Redesigning a minibinder against a DUF4428 protein

The target is a DUF4428 domain-containing protein from Secundilactobacillus collinoides, or possibly one domain of it: MAFCPIDRTRIGVLSFWKVKDGVICNTCGRKIGLIHGIDDAEEIARSYTVDELKELVSNHQQVSRKHAKVQYS

The starting design is a helical minibinder of 93 residues: SQVNRVLNALDLVETAILRNARTRRDTIRIVVAAHRDFVRQGRGLRIRPAIVRIVNAHFRAVRRAARRGRASRRTVRRMFRRARRRVDRVRNQ

Structure prediction before any mutation:
């Protein structure tokens, strides 16, 4: 079965998040603000890669919507 | 929604079979574990009985096909596609 690439926990078949390039467990999702039943949560999760989410978990940061582009110059 | 959660579960299991099963024993192991997870977690989530019946029948059919050496990649994809369609139809009932 699948294991979470962030914390290596076994992924439950009814309790996980699809992200841009894989899946993560519900526990890691909750740490970064992904909560099932909130309107945009699935869309937000799909906008992040596993590597980005590892960084958020490590830094105790929360996901946010990526629909607005911010350019740095 | 329950339907979306179950559709995602079916996708996860199909992917696990297609990426990780090298033998029919691997397919059986994955399906048995997935079926146990579905039953346990589905009870806590109070998954609708119509969905439970579809998914239980599906996992049993995949297990049977694997035991008989008939769970080719094409057959697995077809069986999971059919199961997803059946679950999705419950959404409109």
């Amino acid at each position: 079965m699948a294991f979470c690439p962030i914390d290596r926990t076994r992924i439950g078949v009814l309790s996980f998040w699809k992200v841009k390039d894989g899946v993560i467990c519900n526990t890691c999702g909750r740490k970064i603000g992904l909560i099932h039943g909130i309107d945009d949560a699935e869309e937000i999760a799909r906008s992040y890669t596993v590597d980005e989410l590892k960084e958020l978990v490590s830094n105790h940061q929360q996901v946010s919507r990526k629909h607005a582009k911010v350019q740095y110059s | 929604s329950q339907v979306n959660r179950v559709l995602n579960a079916l996708d996860l299991v199909e992917t696990a079979i297609l990426r990780n099963a090298r033998t029919r024993r691997d397919t059986i192991r994955i399906v048995v574990a997935a079926h146990r997870d579905f039953v346990r977690q589905g009870r806590g989530l109070r998954i609708r009985p119509a969905i439970v019946r579809i998914v239980n029948a599906h996992f049993r059919a995949v297990r049977r096909a694997a035991r008989r050496g008939r769970a080719s990649r094409r057959t697995v994809r077809r069986m999971f596609r059919r199961a997803r369609r059946r679950v999705d139809r419950v959404r409109n009932q």

The site centers on the target's Val13, Leu14 and Phe16. From the binder's first helix, Ala9 and Leu12 rest against this hydrophobic stretch, while Arg5, Asn8 and Asp11 make polar contacts with the target's backbone and Lys18. From the second helix, Phe38, Gln41 and Leu45 gather around the target's Leu14, and Asp37 pairs with its Arg10. All structures and changes in binding described here are computed, not measured.

Mutant 1. Ala9Trp puts the largest side chain in place of a methyl group that lies against the target's Val13. The predicted effect is strongly negative. The model can no longer place the binder with confidence, so there are no new contacts to read. Most likely the first helix sits too close to the target here to admit an indole ring.

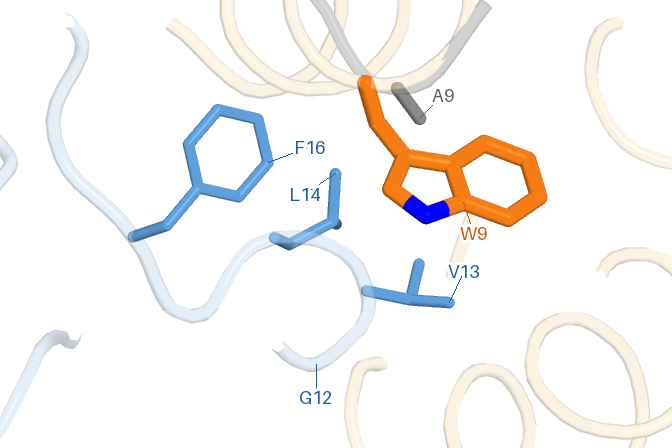
Ala9Trp beside the target's Val13, Leu14 and Phe16, with the old side chain in gray, the new one in orange and target residues in blue. Here and below, any dashes link polar atoms that lie close in one sampled model; only those that persist from model to model count as bonds in the text.

Mutant 2. Arg5Phe replaces an arginine that hydrogen-bonds to the backbone of the target's Leu14 and leans on its His36. Predicted affinity falls sharply, and no reliable binding arrangement emerges. A phenyl ring cannot donate that hydrogen bond, and its rigid bulk may fit poorly where a flexible chain lay.

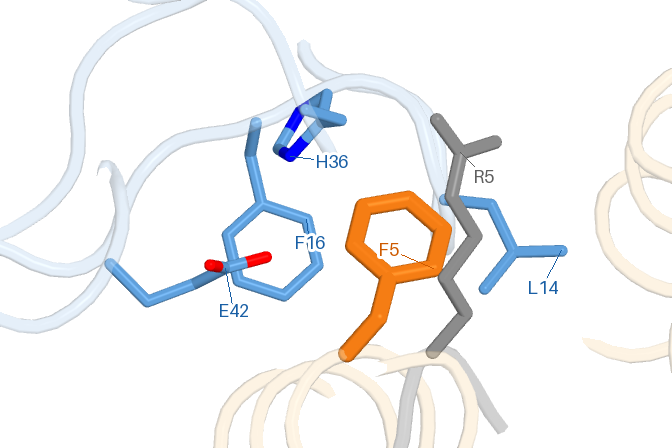
Arg5Phe with the target's Leu14, Phe16, His36 and Glu42.

Mutant 3. Ala33Gly removes a methyl group from the second helix that only grazes the target's Met1 and Arg10. The replacement is predicted to be neutral and is not kept. Glycine remains in faint contact with Arg10, and the methyl group apparently contributes little.

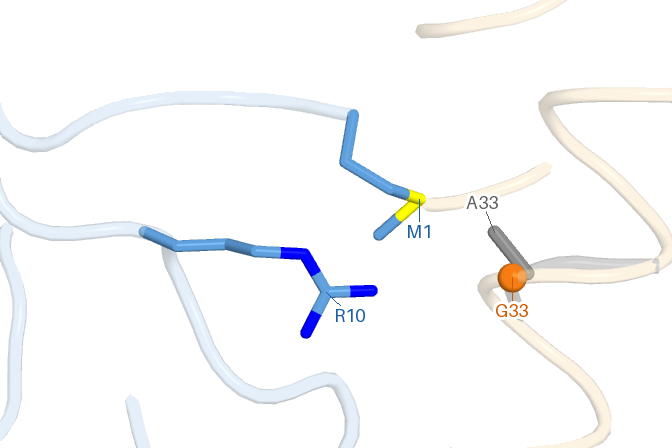
Ala33Gly near the target's Met1 and Arg10.

Mutant 4. Asp37Glu lengthens the acidic side chain that forms a salt bridge with the target's Arg10 and touches its Val13. This mutant is a poorer predicted binder. Glutamate keeps both interactions, and the binder's Asn4 even gains a hydrogen bond to the target's Glu42, so the contacts do not explain the loss. Preserving the charge is evidently not enough.

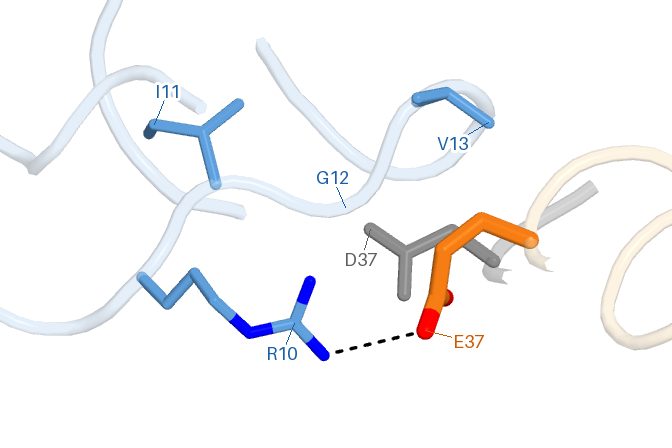
Asp37Glu with the target's Arg10, Ile11, Gly12 and Val13.

Mutant 5. Arg5Met offers a flexible, uncharged chain in place of the arginine that reaches the target's Leu14 backbone and His36. It is expected to reduce affinity. Methionine just brushes Leu14, losing both the hydrogen bond and the His36 contact, although the binder's Ala33 settles against the target's Met1. Since phenylalanine also fares poorly, arginine's polar tip probably matters here.

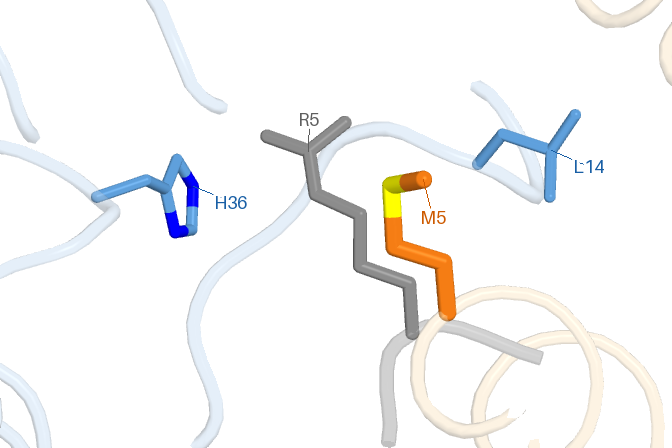
Arg5Met beside the target's Leu14 and His36.

Mutant 6. Arg5Met, which removes the arginine bonded to the target's Leu14 backbone, is now paired with Ala34Arg, at an alanine that lightly touches the target's Met1 and Val13. Together they are predicted to be deleterious. Met5 again makes only a glancing contact, and the binder's Leu12 loses the target's Val23. Arg34 lies against the target's Val13 and hydrogen-bonds to its Ile11 backbone, but also brings positive charge close to its Arg10. Repulsion may offset those new contacts, though Arg5Met alone could account for the result.

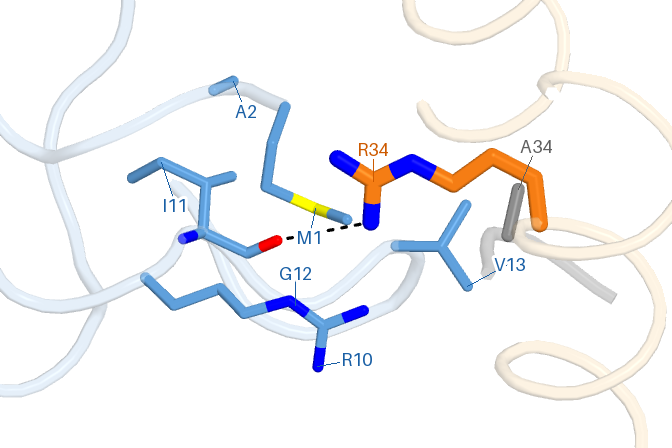
Ala34Arg among the target's Met1, Arg10, Ile11 and Val13.

Mutant 7. Leu12Ile reshapes a side chain nestled among the target's Val13, Phe16 and Val23, while Ala33Glu adds an acid at the fringe near its Met1 and Arg10. Predicted affinity falls. Ile12 keeps Phe16 and Val23 but loses Val13, and Glu33 forms no salt bridge with Arg10. Isoleucine branches closer to the backbone and may fill the space less well, but the two effects cannot be separated.

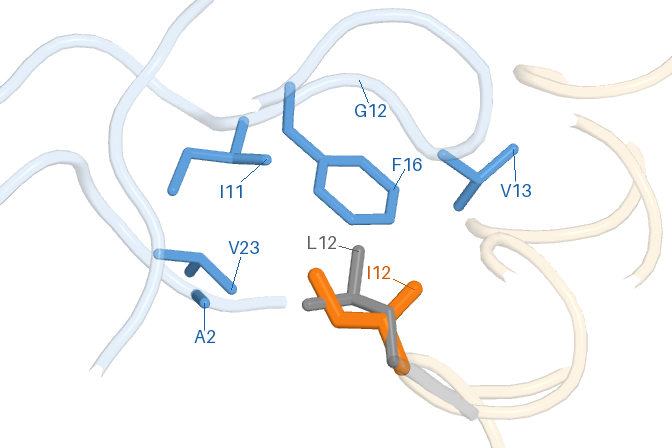
Leu12Ile with the target's Val13, Phe16 and Val23.

Mutant 8. Ile30Leu alters a binder residue in marginal contact with the target's Met1. Predicted affinity is essentially unchanged, and the starting design remains the best design so far. Leucine sits more fully against Met1, but that extra contact seems to be worth little.

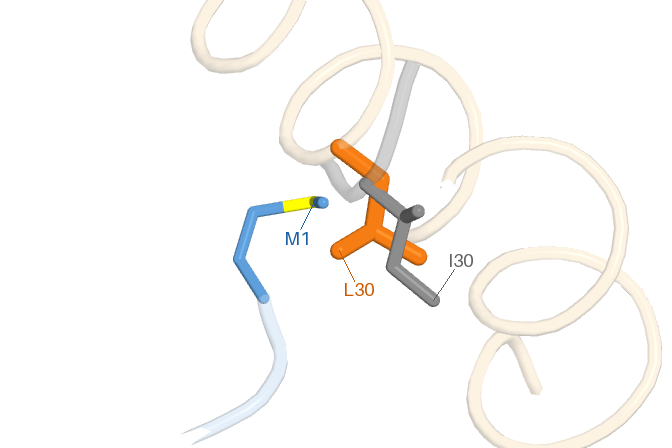
Ile30Leu next to the target's Met1.

Mutant 9. Asp37Leu and Phe38Leu change neighbors on the second helix. The aspartate pairs with the target's Arg10 and touches its Val13, and the phenylalanine covers its Leu14. This is a much poorer predicted binder, with no dependable placement on the target. Losing a polar partner and shrinking a hydrophobic contact could both hurt, and neither replacement is tested alone.

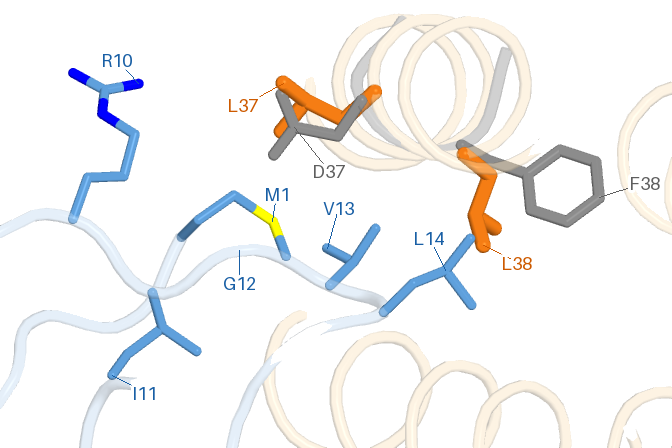
Asp37Leu and Phe38Leu facing the target's Arg10, Val13 and Leu14.

Mutant 10. Val13Leu enlarges the binder's Val13, which just reaches the target's own Val13. The predicted effect is negative. The new leucine finds no lasting contact, and the neighboring Leu12 loses its hold on the target's Val13. The longer side chain may disturb how the first helix is seated. Mutant 7 loses the same contact, hinting that it matters.

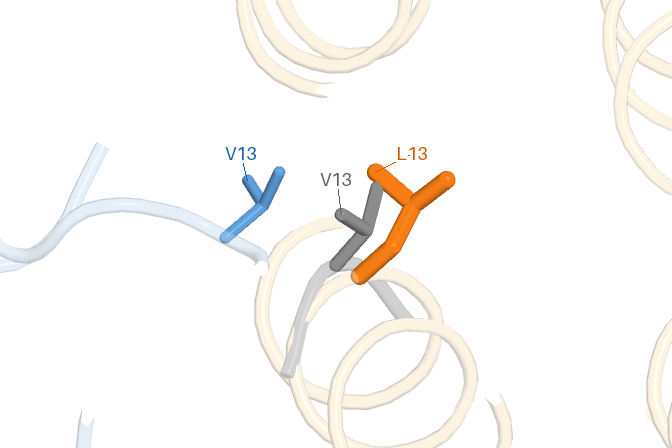
The binder's Val13Leu near the target's Val13.

Mutant 11. Asn8Tyr replaces a small amide that lies against the target's Phe16 and Lys18 and hydrogen-bonds to the lysine. It is expected to reduce affinity greatly, and the modelled complex becomes too uncertain to interpret. A nearby phenylalanine might seem a good partner for tyrosine, but there is probably too little room for another ring.

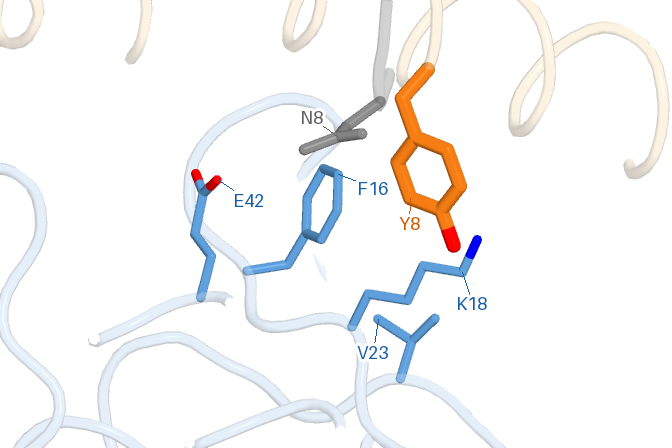
Asn8Tyr with the target's Phe16, Lys18, Val23 and Glu42.

Mutant 12. Ala34Tyr puts an aromatic ring on the second helix, where alanine only skims the target's Met1 and Val13. Predicted affinity rises, and this becomes the best design so far. Tyrosine presses against both residues and hydrogen-bonds to the backbone of the target's Ala2. It appears to fill space that alanine leaves empty, without the positive charge that arginine brings near the target's Arg10.

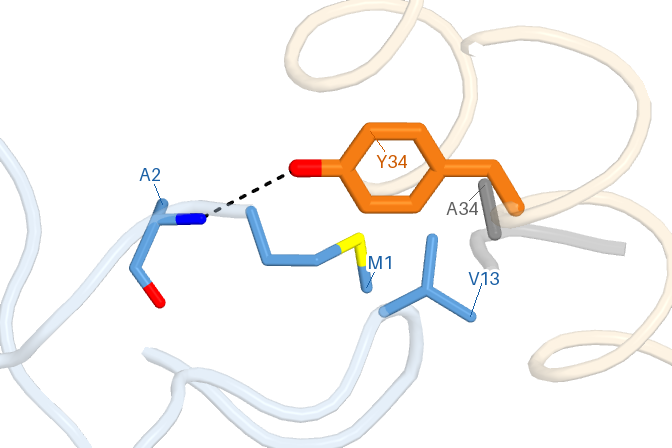
Ala34Tyr with the target's Met1, Ala2 and Val13.

Mutant 13. With Tyr34 in place, Asn8Asp adds a negative charge to a residue that still touches the target's Phe16 and Lys18. The change is predicted to be neutral, so Asn8 stays. Aspartate keeps both contacts and adds a salt bridge to the target's Arg46, whose benefit may be cancelled by the cost of drawing charges out of water. Set beside the tyrosine result, this suggests that size matters more than charge here.

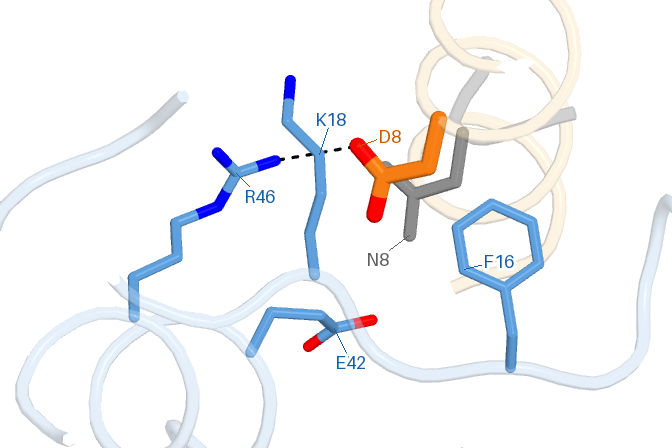
Asn8Asp with the target's Phe16, Lys18, Glu42 and Arg46.

Mutant 14. Ala16Val on the first helix comes with Asp88Glu on the fourth, and neither original residue has a persistent contact with the target. The pair is expected to enhance affinity, and both replacements are carried forward. Val16 lightly touches the target's Met1 and Ala2, while Glu88 stays out of contact. Valine may extend the hydrophobic surface that meets the target's N-terminus, but without single replacements the gain belongs to the pair.

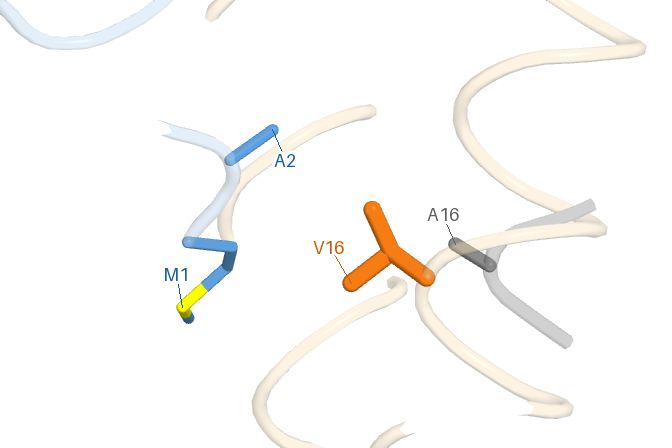
Ala16Val near the target's Met1 and Ala2.

Mutant 15. Arg67Ala removes a charged side chain from the third helix that has no regular partner on the target. The predicted effect is negligible, and Arg67 is retained. Alanine makes no contact either, as would be expected away from the interface.

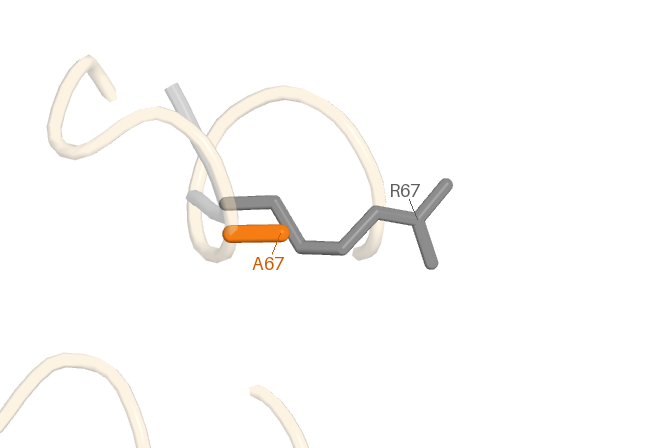
Arg67Ala, with no target residue near enough to be drawn.

Mutant 16. Ala9Leu and Asp37Met enlarge residues that both touch the target's Val13. In the best design so far, Asp37 also hydrogen-bonds to that valine's backbone. The combination is predicted to be strongly deleterious. Leu9 reaches the target's Val13 and Leu14, Met37 reaches its Met1 and Val13, and the binder's Asn4, Arg5 and Gln41 gain contacts. However, the Asp37 hydrogen bond is gone, and the binder's Leu12 loses Val13. Crowding or the missing polar group could be responsible, in line with earlier mutants at both positions. More contacts need not mean a better fit.

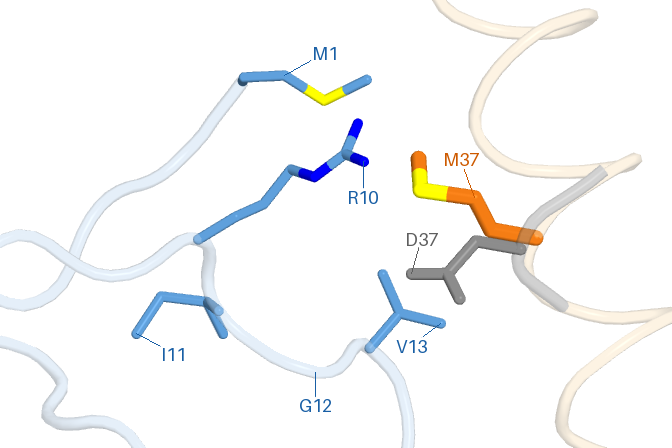
Asp37Met with the target's Met1, Arg10, Gly12 and Val13.

Mutant 17. Gln41Ser shortens a polar side chain that rests on the target's Leu14. The result is a better predicted binder, and the replacement is kept. Serine still touches Leu14, and the binder's Val16 now sits more firmly against the target's Ala2. The smaller residue may let the binder settle closer, though the contacts only hint at this.

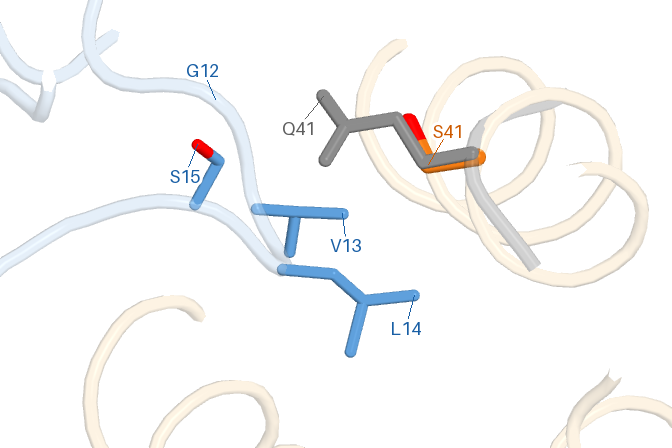
Gln41Ser beside the target's Gly12, Val13, Leu14 and Ser15.

The best design overall carries Ala16Val, Ala34Tyr, Gln41Ser and Asp88Glu. It is a far better predicted binder than the starting design, and its interface is modelled with confidence: SQVNRVLNALDLVETVILRNARTRRDTIRIVVAYHRDFVRSGRGLRIRPAIVRIVNAHFRAVRRAARRGRASRRTVRRMFRRARRRVERVRNQ

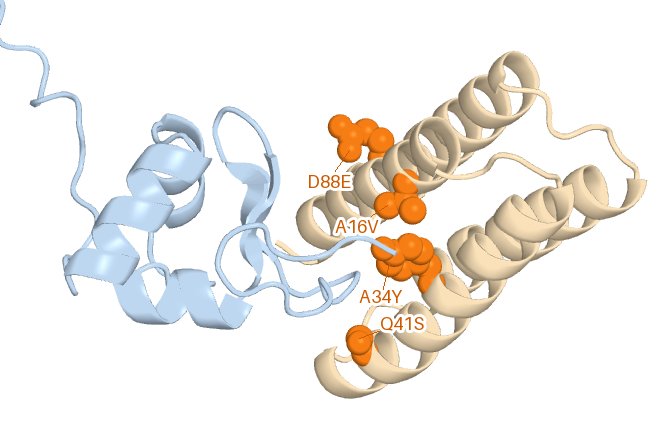
The final complex, with the target in pale blue, the binder in pale orange and the side chains that differ from the start as orange spheres.

The predictions favor a binder that fits closely around the target's Val13, Leu14 and Phe16. On the first helix, that means arginine at position 5 to bond to the Leu14 backbone, a compact asparagine or aspartate at 8, alanine at 9, and leucine at 12, supported by valine at 13. The binder's Asp11 pairs with the target's Lys18, though it is never varied. On the second helix, aspartate is preferred at 37, where it bonds to the target's Val13 backbone in the final model. The binder's Phe38 and Leu45 cover Leu14, and beside them a small serine is favored over glutamine at 41.

The room to grow appears to lie toward the target's Met1 and Ala2. Tyrosine at binder position 34 supplies both hydrophobic contact and a backbone hydrogen bond there, and valine at 16 probably helps, although it is tested only with Glu88. The single replacements at 30, 33 and 67 make little predicted difference. The predictions argue against bulky residues at 8 and 9, nonpolar ones at 5, longer or nonpolar ones at 37, and changes that pull the binder's Leu12 away from the target's Val13.